Designing a nanobody against Spiroplasma proline dipeptidase

The site on this Spiroplasma proline dipeptidase poses a problem of mixed chemistry. Its strands carry hydrophobic and aromatic side chains, with charged and polar groups close by. A binder, here a nanobody, has to cover the greasy surface while satisfying any polar groups it buries. None of these nanobodies has been made or assayed; all structures and binding effects are computed.

Target sequence: MYIINKNEVFTSELVFKNSKFICFMSYVETQQDIINFLAKYKDKSATCNCYAYVIGKRRENIYKTDNGEIRNSAGRAILNNILNKELTNIIVLVIKYAGPVLLGFDSLQTIYGAITRKVIDLAPLTKISEYIKVGILFRPLNEIFVKELLSKYNIKITRRDFYRKNLLYTIIVNKTSNWTHELDALIVKGTIYSYKILR

Starting nanobody: QVQLQESGGGLVQAGGSLRLSCAASGRTSDIVTMGWFRQAPGKEREFVAAILWVGSFTNYADSVKGRFTISRDNAKNTVYLQMNSLKPEDTAVYYCAASVVLTMSGDFSYWGQGTQVTVSS

This is the structural model for those sequences.
């Protein structure tokens, strides 16, 4: 998953058959952020104010609206371009000032898609981190060394258990880091016996 | 907040040209739209032109399309109104305006003092 810069609003523009389109894109985390963004950038006097947003590390909060356009001609095109770029914590608003020529469904989908891609291309993308729980099994004799090593790498120990004559730590690691490489090296050295992904 | 200072008004012959400037200061990072309005004696203030502060999107009143051009220089925090082919009907006080919300012809939040433009026949 990727995010855009939190401190910047991006804009793009298109004109098609005398209809004018403005697009605004911003980082958002909360419903209040969405409310504040829409209050600033929606224009009540415009023909249409179409938008989509995605929030969450798993994109668990998704919304789209055509808000004055032909059903599924705008919000879907905006949202699909957000999803195709693996973006989250983002809102894209497209504002239409209609010209005299009525635009059809296929033209609208193409335009809303194109203006959305154009605004996304302006933003540097930052990959977000995901964390998982891992169980590590080792001899008590190694506990001080294991704790010091985990502390040096800023790895959090969430649980400490005994299993027979051994210790089992539950640790939190970055899913996208080289944690498997590091833990495999500790097995080779004999510092730990084994590890297992718990979630 | 936002302060606006117009300049460039004056007297000009019909068919002539004039360029207005408006310098913005204060919280200019809050600006979304800049625009120009005008008010002739005994008339309501009317929209002339607007420009998106970041980007090139513009809107014009029908009465000035093709004759007037709005532009901006963000390095100087300044918007311009180039007025060509001036008519006596263009005689008015011209006001610079700024909005902290998107509007391309609606209500603006901040206003300059105005500059007089007089077009003689």
């Amino acid at each position: 998953m990727y995010i855009i810069n939190k401190n910047e609003v991006f804009t793009s523009e298109l004109v098609f058959k005398n209809s004018k389109f403005i697009c605004f894109m911003s980082y958002v985390e909360t419903q209040q952020d969405i409310i504040n963004f829409l209050a600033k950038y929606k224009d009540k006097s415009a023909t249409c104010n179409c938008y989509a947003y995605v929030i969450g590390k798993r994109r668990e909060n998704i919304y789209k609206t055509d808000n004055g356009e032909i059903r599924n001609s705008a919000g879907r095109a905006i949202l699909n371009n957000i999803l195709n770029k693996e973006l989250t914590n983002i809102i894209v608003l497209v504002i239409k000032y209609a010209g005299p020529v009525l635009l059809g469904f296929d033209s609208l989908q193409t335009i809303y898609g194109a203006i959305t891609r154009k605004v996304i291309d302006l933003a540097p993308l930052t990959k977000i981190s995901e964390y998982i729980k891992v169980g590590i099994l080792f001899r008590p004799l190694n506990e001080i060394f294991v704790k010091e090593l985990l502390s040096k790498y800023n790895i959090k120990i969430t649980r400490r258990d005994f299993y027979r004559k051994n210790l089992l730590y539950t640790i939190i690691v970055n899913k996208t880091s080289n944690w498997t490489h590091e833990l495999d090296a500790l097995i080779v050295k004999g510092t730990i016996y084994s590890y297992k992904i718990l979630r | 907040q936002v302060q606006l200072q117009e300049s460039g008004g004056g007297l000009v012959q019909a068919g002539g040209s004039l360029r207005l400037s408006c310098a913005a200061s204060g919280r200019t990072s809050d600006i979304v739209t800049m625009g120009w309005f005008r008010q002739a004696p005994g008339k309501e203030r009317e929209f002339v032109a607007a420009i998106l502060w970041v980007g090139s999107f513009t809107n014009y009143a029908d009465s000035v399309k093709g004759r007037f051009t709005i532009s901006r220089d963000n390095a100087k925090n300044t918007v311009y109104l180039q007025m060509n082919s001036l008519k006596p009907e263009d005689t008015a006080v011209y006001y610079c305006a700024a909005s902290v919300v998107l509007t391309m012809s609606g209500d603006f939040s901040y206003w300059g003092q105005g500059t007089q433009v007089t077009v003689s026949s």

Numbering is sequential along each chain and follows no antibody scheme. Every replacement is in the nanobody, and each round is compared with the parent, the best design up to that point.

1. In CDR1, V32 rests against the target's helical residues K40 and Y41. What does V32L do? Computed binding stays about level, and the parent is kept. Leucine covers the same residues. Nanobody L52 also reaches target I22, and the M104 backbone hydrogen-bonds to target D43, without a clear net benefit.

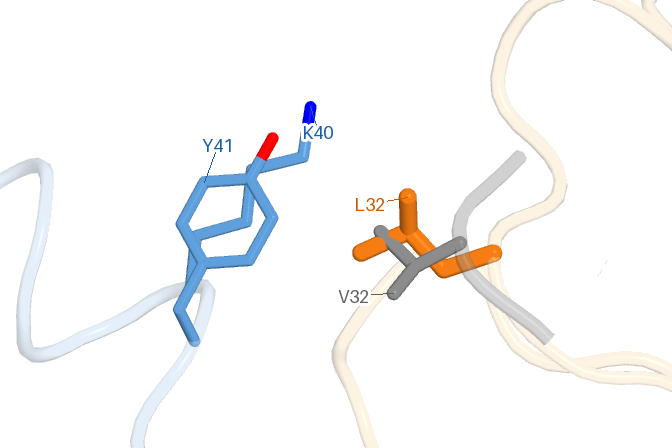
V32L beside target K40 and Y41, with the old side chain gray, the new one orange and target residues blue. Each close-up shows one of several predicted models, with close polar atoms joined by dashes; the discussion ignores those that don't recur across predictions.

2. L52 in CDR2 lies against F24 on a target strand. How does L52W fare? It brings a large predicted loss and is discarded. No reliable bound arrangement emerges, perhaps because the bulky indole cannot fit beside the strand.

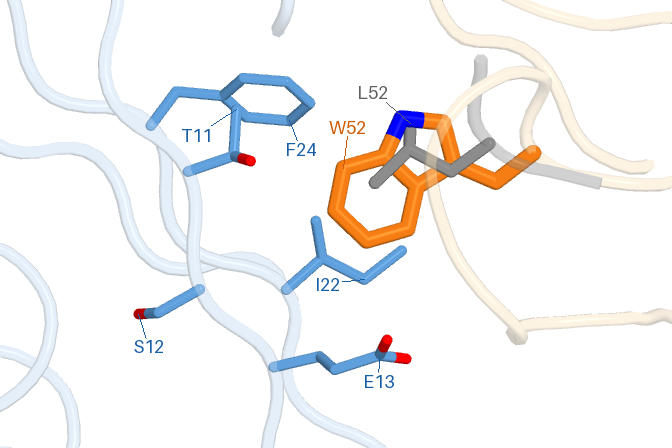
L52W with target T11, S12, E13, I22 and F24.

3. V54 in CDR2 grazes target T11. L102 in CDR3 contacts target F24, Y41, D43 and I95, and its backbone hydrogen-bonds to that of K40. What follows from V54R+L102F? The modelled interface improves, and this becomes the parent. F102 keeps leucine's contacts and adds target I22, while R54 finds no stable partner. Nanobody T103 and the M104 backbone gain hydrogen bonds to target D43, and S105 gains one to S45, although V32 loosens and S56 loses its backbone bond to target E13. The ring plausibly fills the hydrophobic patch better, but neither replacement is tried alone.

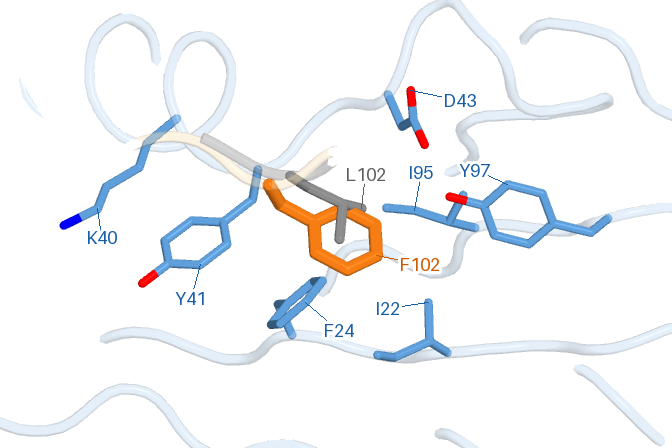
L102F among target I22, F24, K40, Y41, D43, I95 and Y97.

4. Can L52K put a charge where leucine meets target F24? Computed binding hardly moves, so the parent stays. Lysine lies along target I22 and F24; its slim, flexible hydrocarbon stem may stand in for leucine in a way tryptophan cannot.

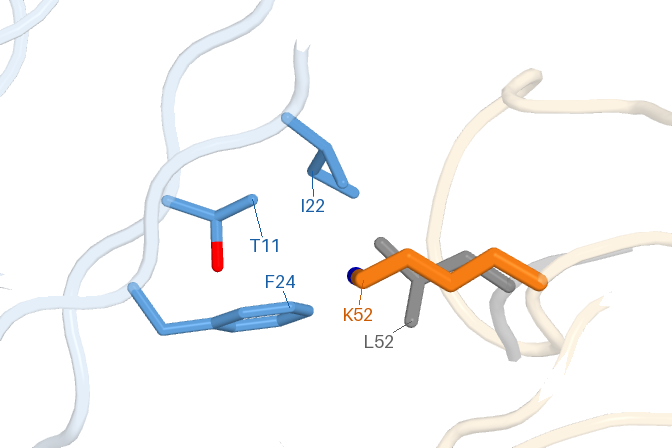
L52K near target T11, I22 and F24.

5. T103 in CDR3 hydrogen-bonds to D43 in a target loop. What happens with T103Y? Computed binding goes down sharply, and threonine stays. Tyrosine only brushes D43, nanobody M104 loses its hold on target D43 and Y97, and the S105 bond to target S45 disappears. The long ring probably misplaces the hydroxyl and disturbs its neighbours.

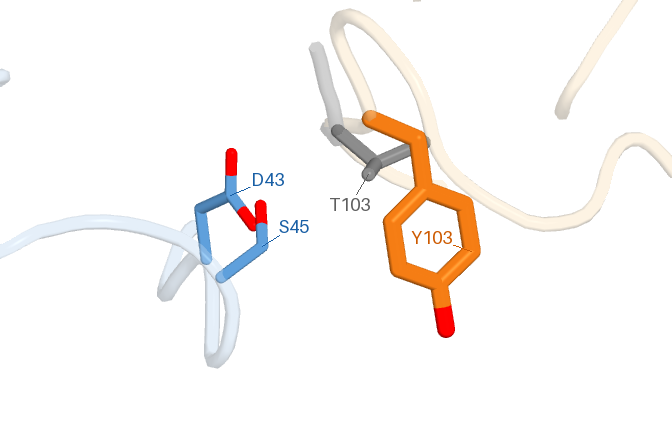
T103Y with target D43 and S45.

6. M104 in CDR3 leans on target Y97 and bonds to D43 through its backbone. Does M104R suit this spot? The result is a predicted loss, and it is set aside. Arginine still meets Y97, but target D43 loses its bonds to nanobody residues 103 and 104, and target K20 loses one to the T58 backbone. Renewed contacts at nanobody V32 and S56 do not compensate, suggesting an unfavourable shift in pose.

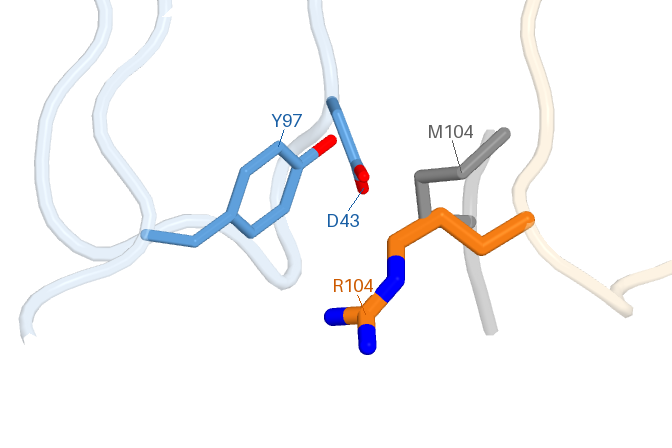
M104R beside target D43 and Y97.

7. What about M104L, which offers a hydrophobic substitute at the same Y97 and D43 contacts? The modelled interface deteriorates greatly, so methionine remains. Leucine touches Y97 but loses the backbone bond to D43, and nanobody F57 and T58 let go of target K20, with F57 also leaving Y97. Taken with arginine, this suggests that the position needs methionine's unbranched, uncharged shape.

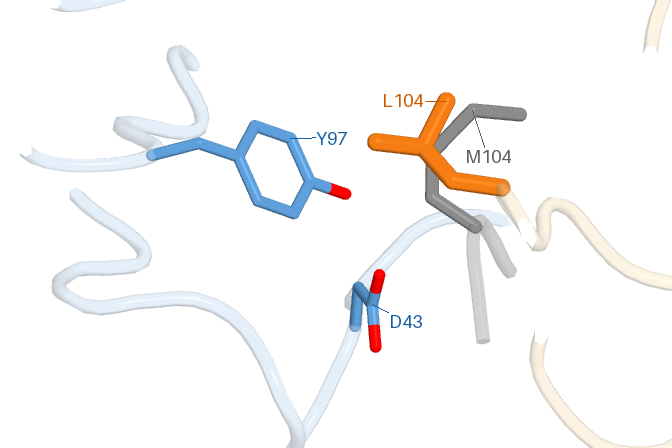
M104L beside target D43 and Y97.

8. V100 in CDR3 only skims target K40. Does V100I matter? The prediction is essentially unchanged, and valine is retained. Isoleucine is equally peripheral, so its extra carbon appears to have little to cover.

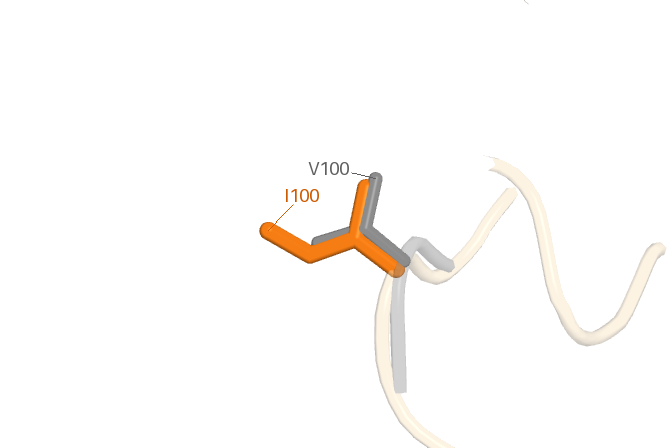
V100I, with no target residue close enough to be drawn.

9. S56 in CDR2 hydrogen-bonds to E13 on a target strand. What is the effect of S56D? Computed binding holds steady, leaving the parent in place. Aspartate loses the bond and makes only marginal contact with E13. Like charges might be expected to repel, so the tolerance suggests an exposed position whose bond contributes little.

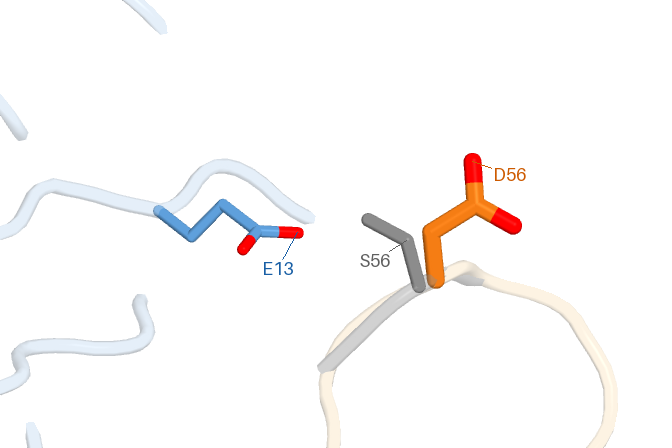
S56D next to target E13.

10. The backbone of T58 in CDR2 hydrogen-bonds to target K20. How does T58P compare? Computed binding goes down, and proline is not adopted. The K20 bond survives and nanobody V32 regains its packing, but S56 loses target E13, and T103 and M104 lose their bonds to target D43. Proline's rigid backbone may alter how the whole nanobody sits.

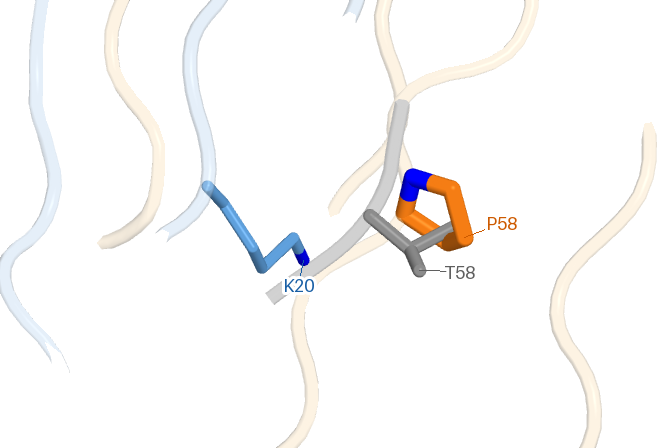
T58P next to target K20.

11. L52 contacts target F24, while S105 in CDR3 hydrogen-bonds to S45 in the target loop. What does L52P+S105R yield? A large predicted loss rules the pair out. P52 has no lasting target contact, R105 scarcely reaches S45, and nanobody T58 loses its bond to target K20. Proline could distort CDR2 or arginine could crowd the loop; their effects cannot be separated.

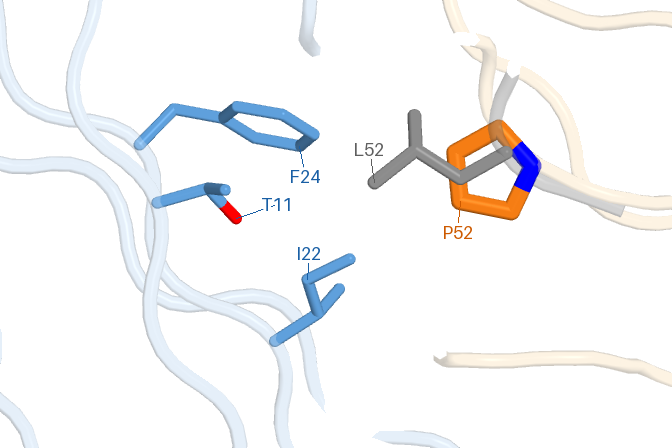
L52P with target T11, I22 and F24.

12. F102 sits among target I22, F24, Y41, D43 and I95, and S105 bonds to S45. How does the interface respond to F102I+S105D? Computed binding falls steeply, and the parent stands. No dependable pose is found. Branched isoleucine may fit the patch poorly, and aspartate may repel target D43, but either could be responsible.

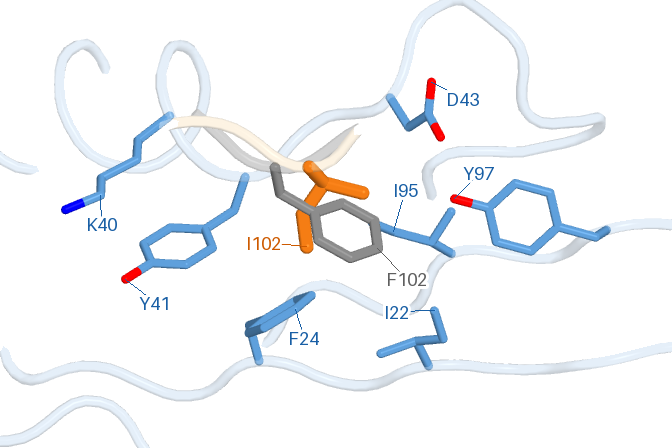
F102I among target I22, F24, K40, Y41, D43, I95 and Y97.

13. In the current parent, V32 makes only glancing contact with target K40 and Y41. What does V32L do here? This time there is a predicted gain, and leucine is carried forward. L32 packs against both residues. Its extra reach probably closes a gap that was absent in round 1, when valine already made those contacts.

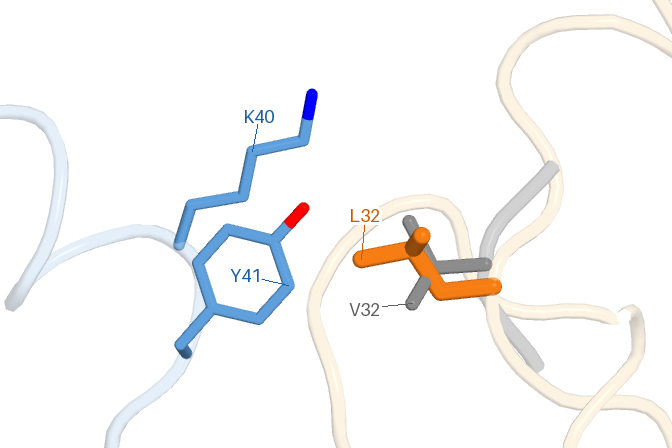
V32L beside target K40 and Y41.

14. F102 covers the patch around target I22, F24, Y41 and I95, next to D43. Is F102D tolerated? The modelled interface deteriorates severely, so phenylalanine stays. The variant has no trustworthy pose. Burying a carboxylate among hydrophobic groups and beside another acid is likely to be costly.

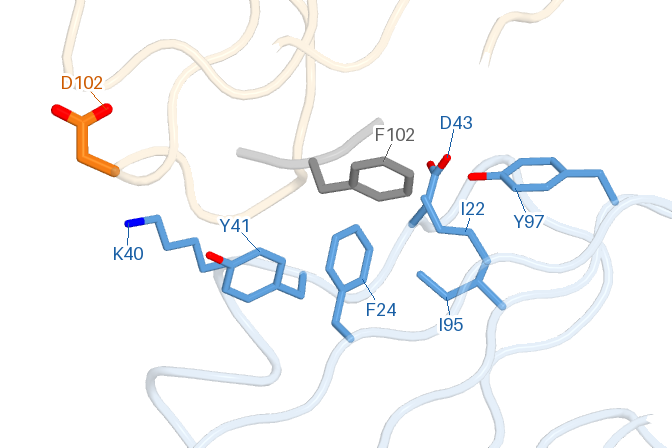
F102D laid onto the parent's pose, with target I22, F24, K40, Y41, D43, I95 and Y97.

15. S105 hydrogen-bonds to target S45. What comes of removing its side chain with S105G? Computed binding goes up, making this the new parent. Glycine only lightly touches target D43 and S45, so its own contacts do not explain the gain. Added backbone freedom may help CDR3 settle against the loop.

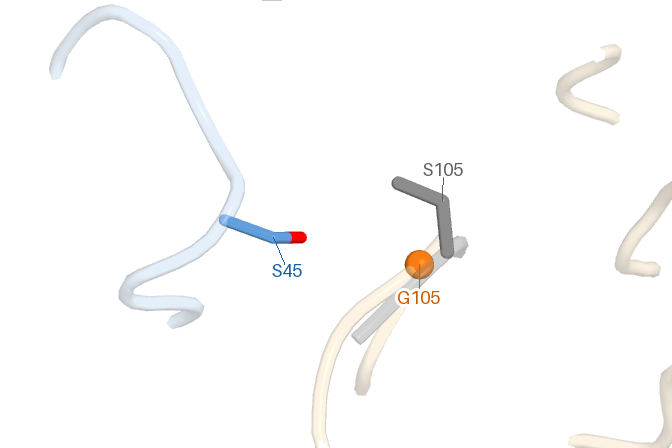
S105G near target S45.

16. L32 lies on target K40 and Y41, and the T58 backbone bonds to K20. Where does L32V+T58P lead? The predicted loss is large, and the parent is kept. Both positions retain their contacts, but nanobody T103 and M104 lose their bonds to target D43. This echoes T58P in round 10, though shortening residue 32 may contribute too.

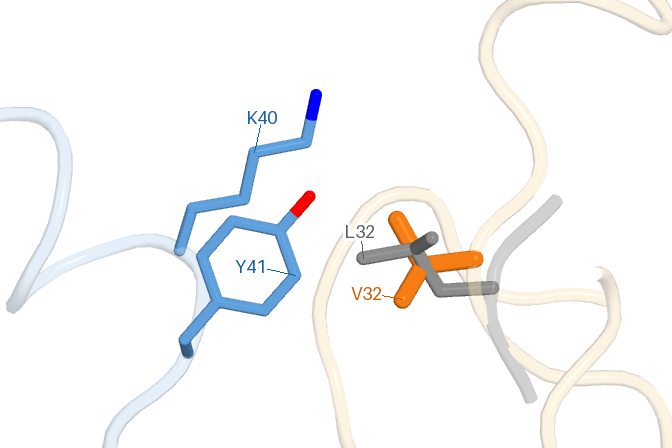
L32V beside target K40 and Y41.

The best design overall is V32L+V54R+L102F+S105G, with a confidently modelled interface and far better computed binding than the start.

Final nanobody: QVQLQESGGGLVQAGGSLRLSCAASGRTSDILTMGWFRQAPGKEREFVAAILWRGSFTNYADSVKGRFTISRDNAKNTVYLQMNSLKPEDTAVYYCAASVVFTMGGDFSYWGQGTQVTVSS

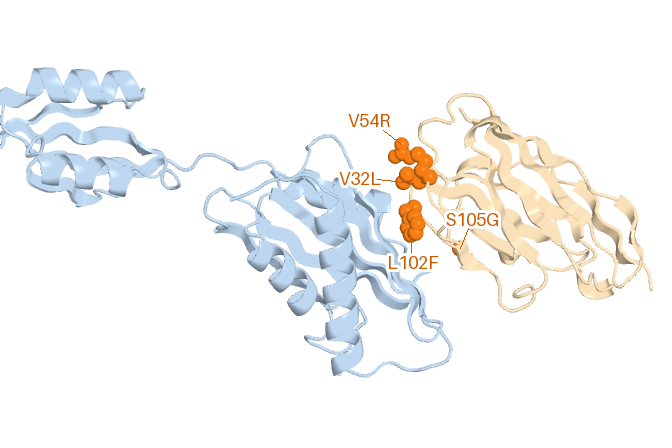
The final complex, with the target pale blue, the nanobody pale orange and side chains that differ from the start as orange spheres.

For this target, the predictions favor a large hydrophobic side chain, here phenylalanine, at nanobody position 102. It covers target I22, F24, Y41 and I95 while its backbone bonds to K40. Alongside it, they favor threonine at 103 bonding to target D43, methionine at 104 resting on Y97, and glycine at 105; in the final model, the G106 backbone bonds to target S45. Leucine at 32 suits target K40 and Y41, with nanobody V101 also on K40. In CDR2, F57, never varied, spans target E13, K20, F21, I22 and Y97, and the F57 and T58 backbones bond to E13 and K20 respectively.

Nanobody positions 56 and 100 tolerate the replacements tried, and 52 accepts lysine. The predictions argue against tryptophan at 52, proline at 58, aspartate at 102, tyrosine at 103, and arginine or leucine at 104. They also caution against L52P+S105R and F102I+S105D, and more broadly against disturbing the CDR3 hydrogen bonds to target D43.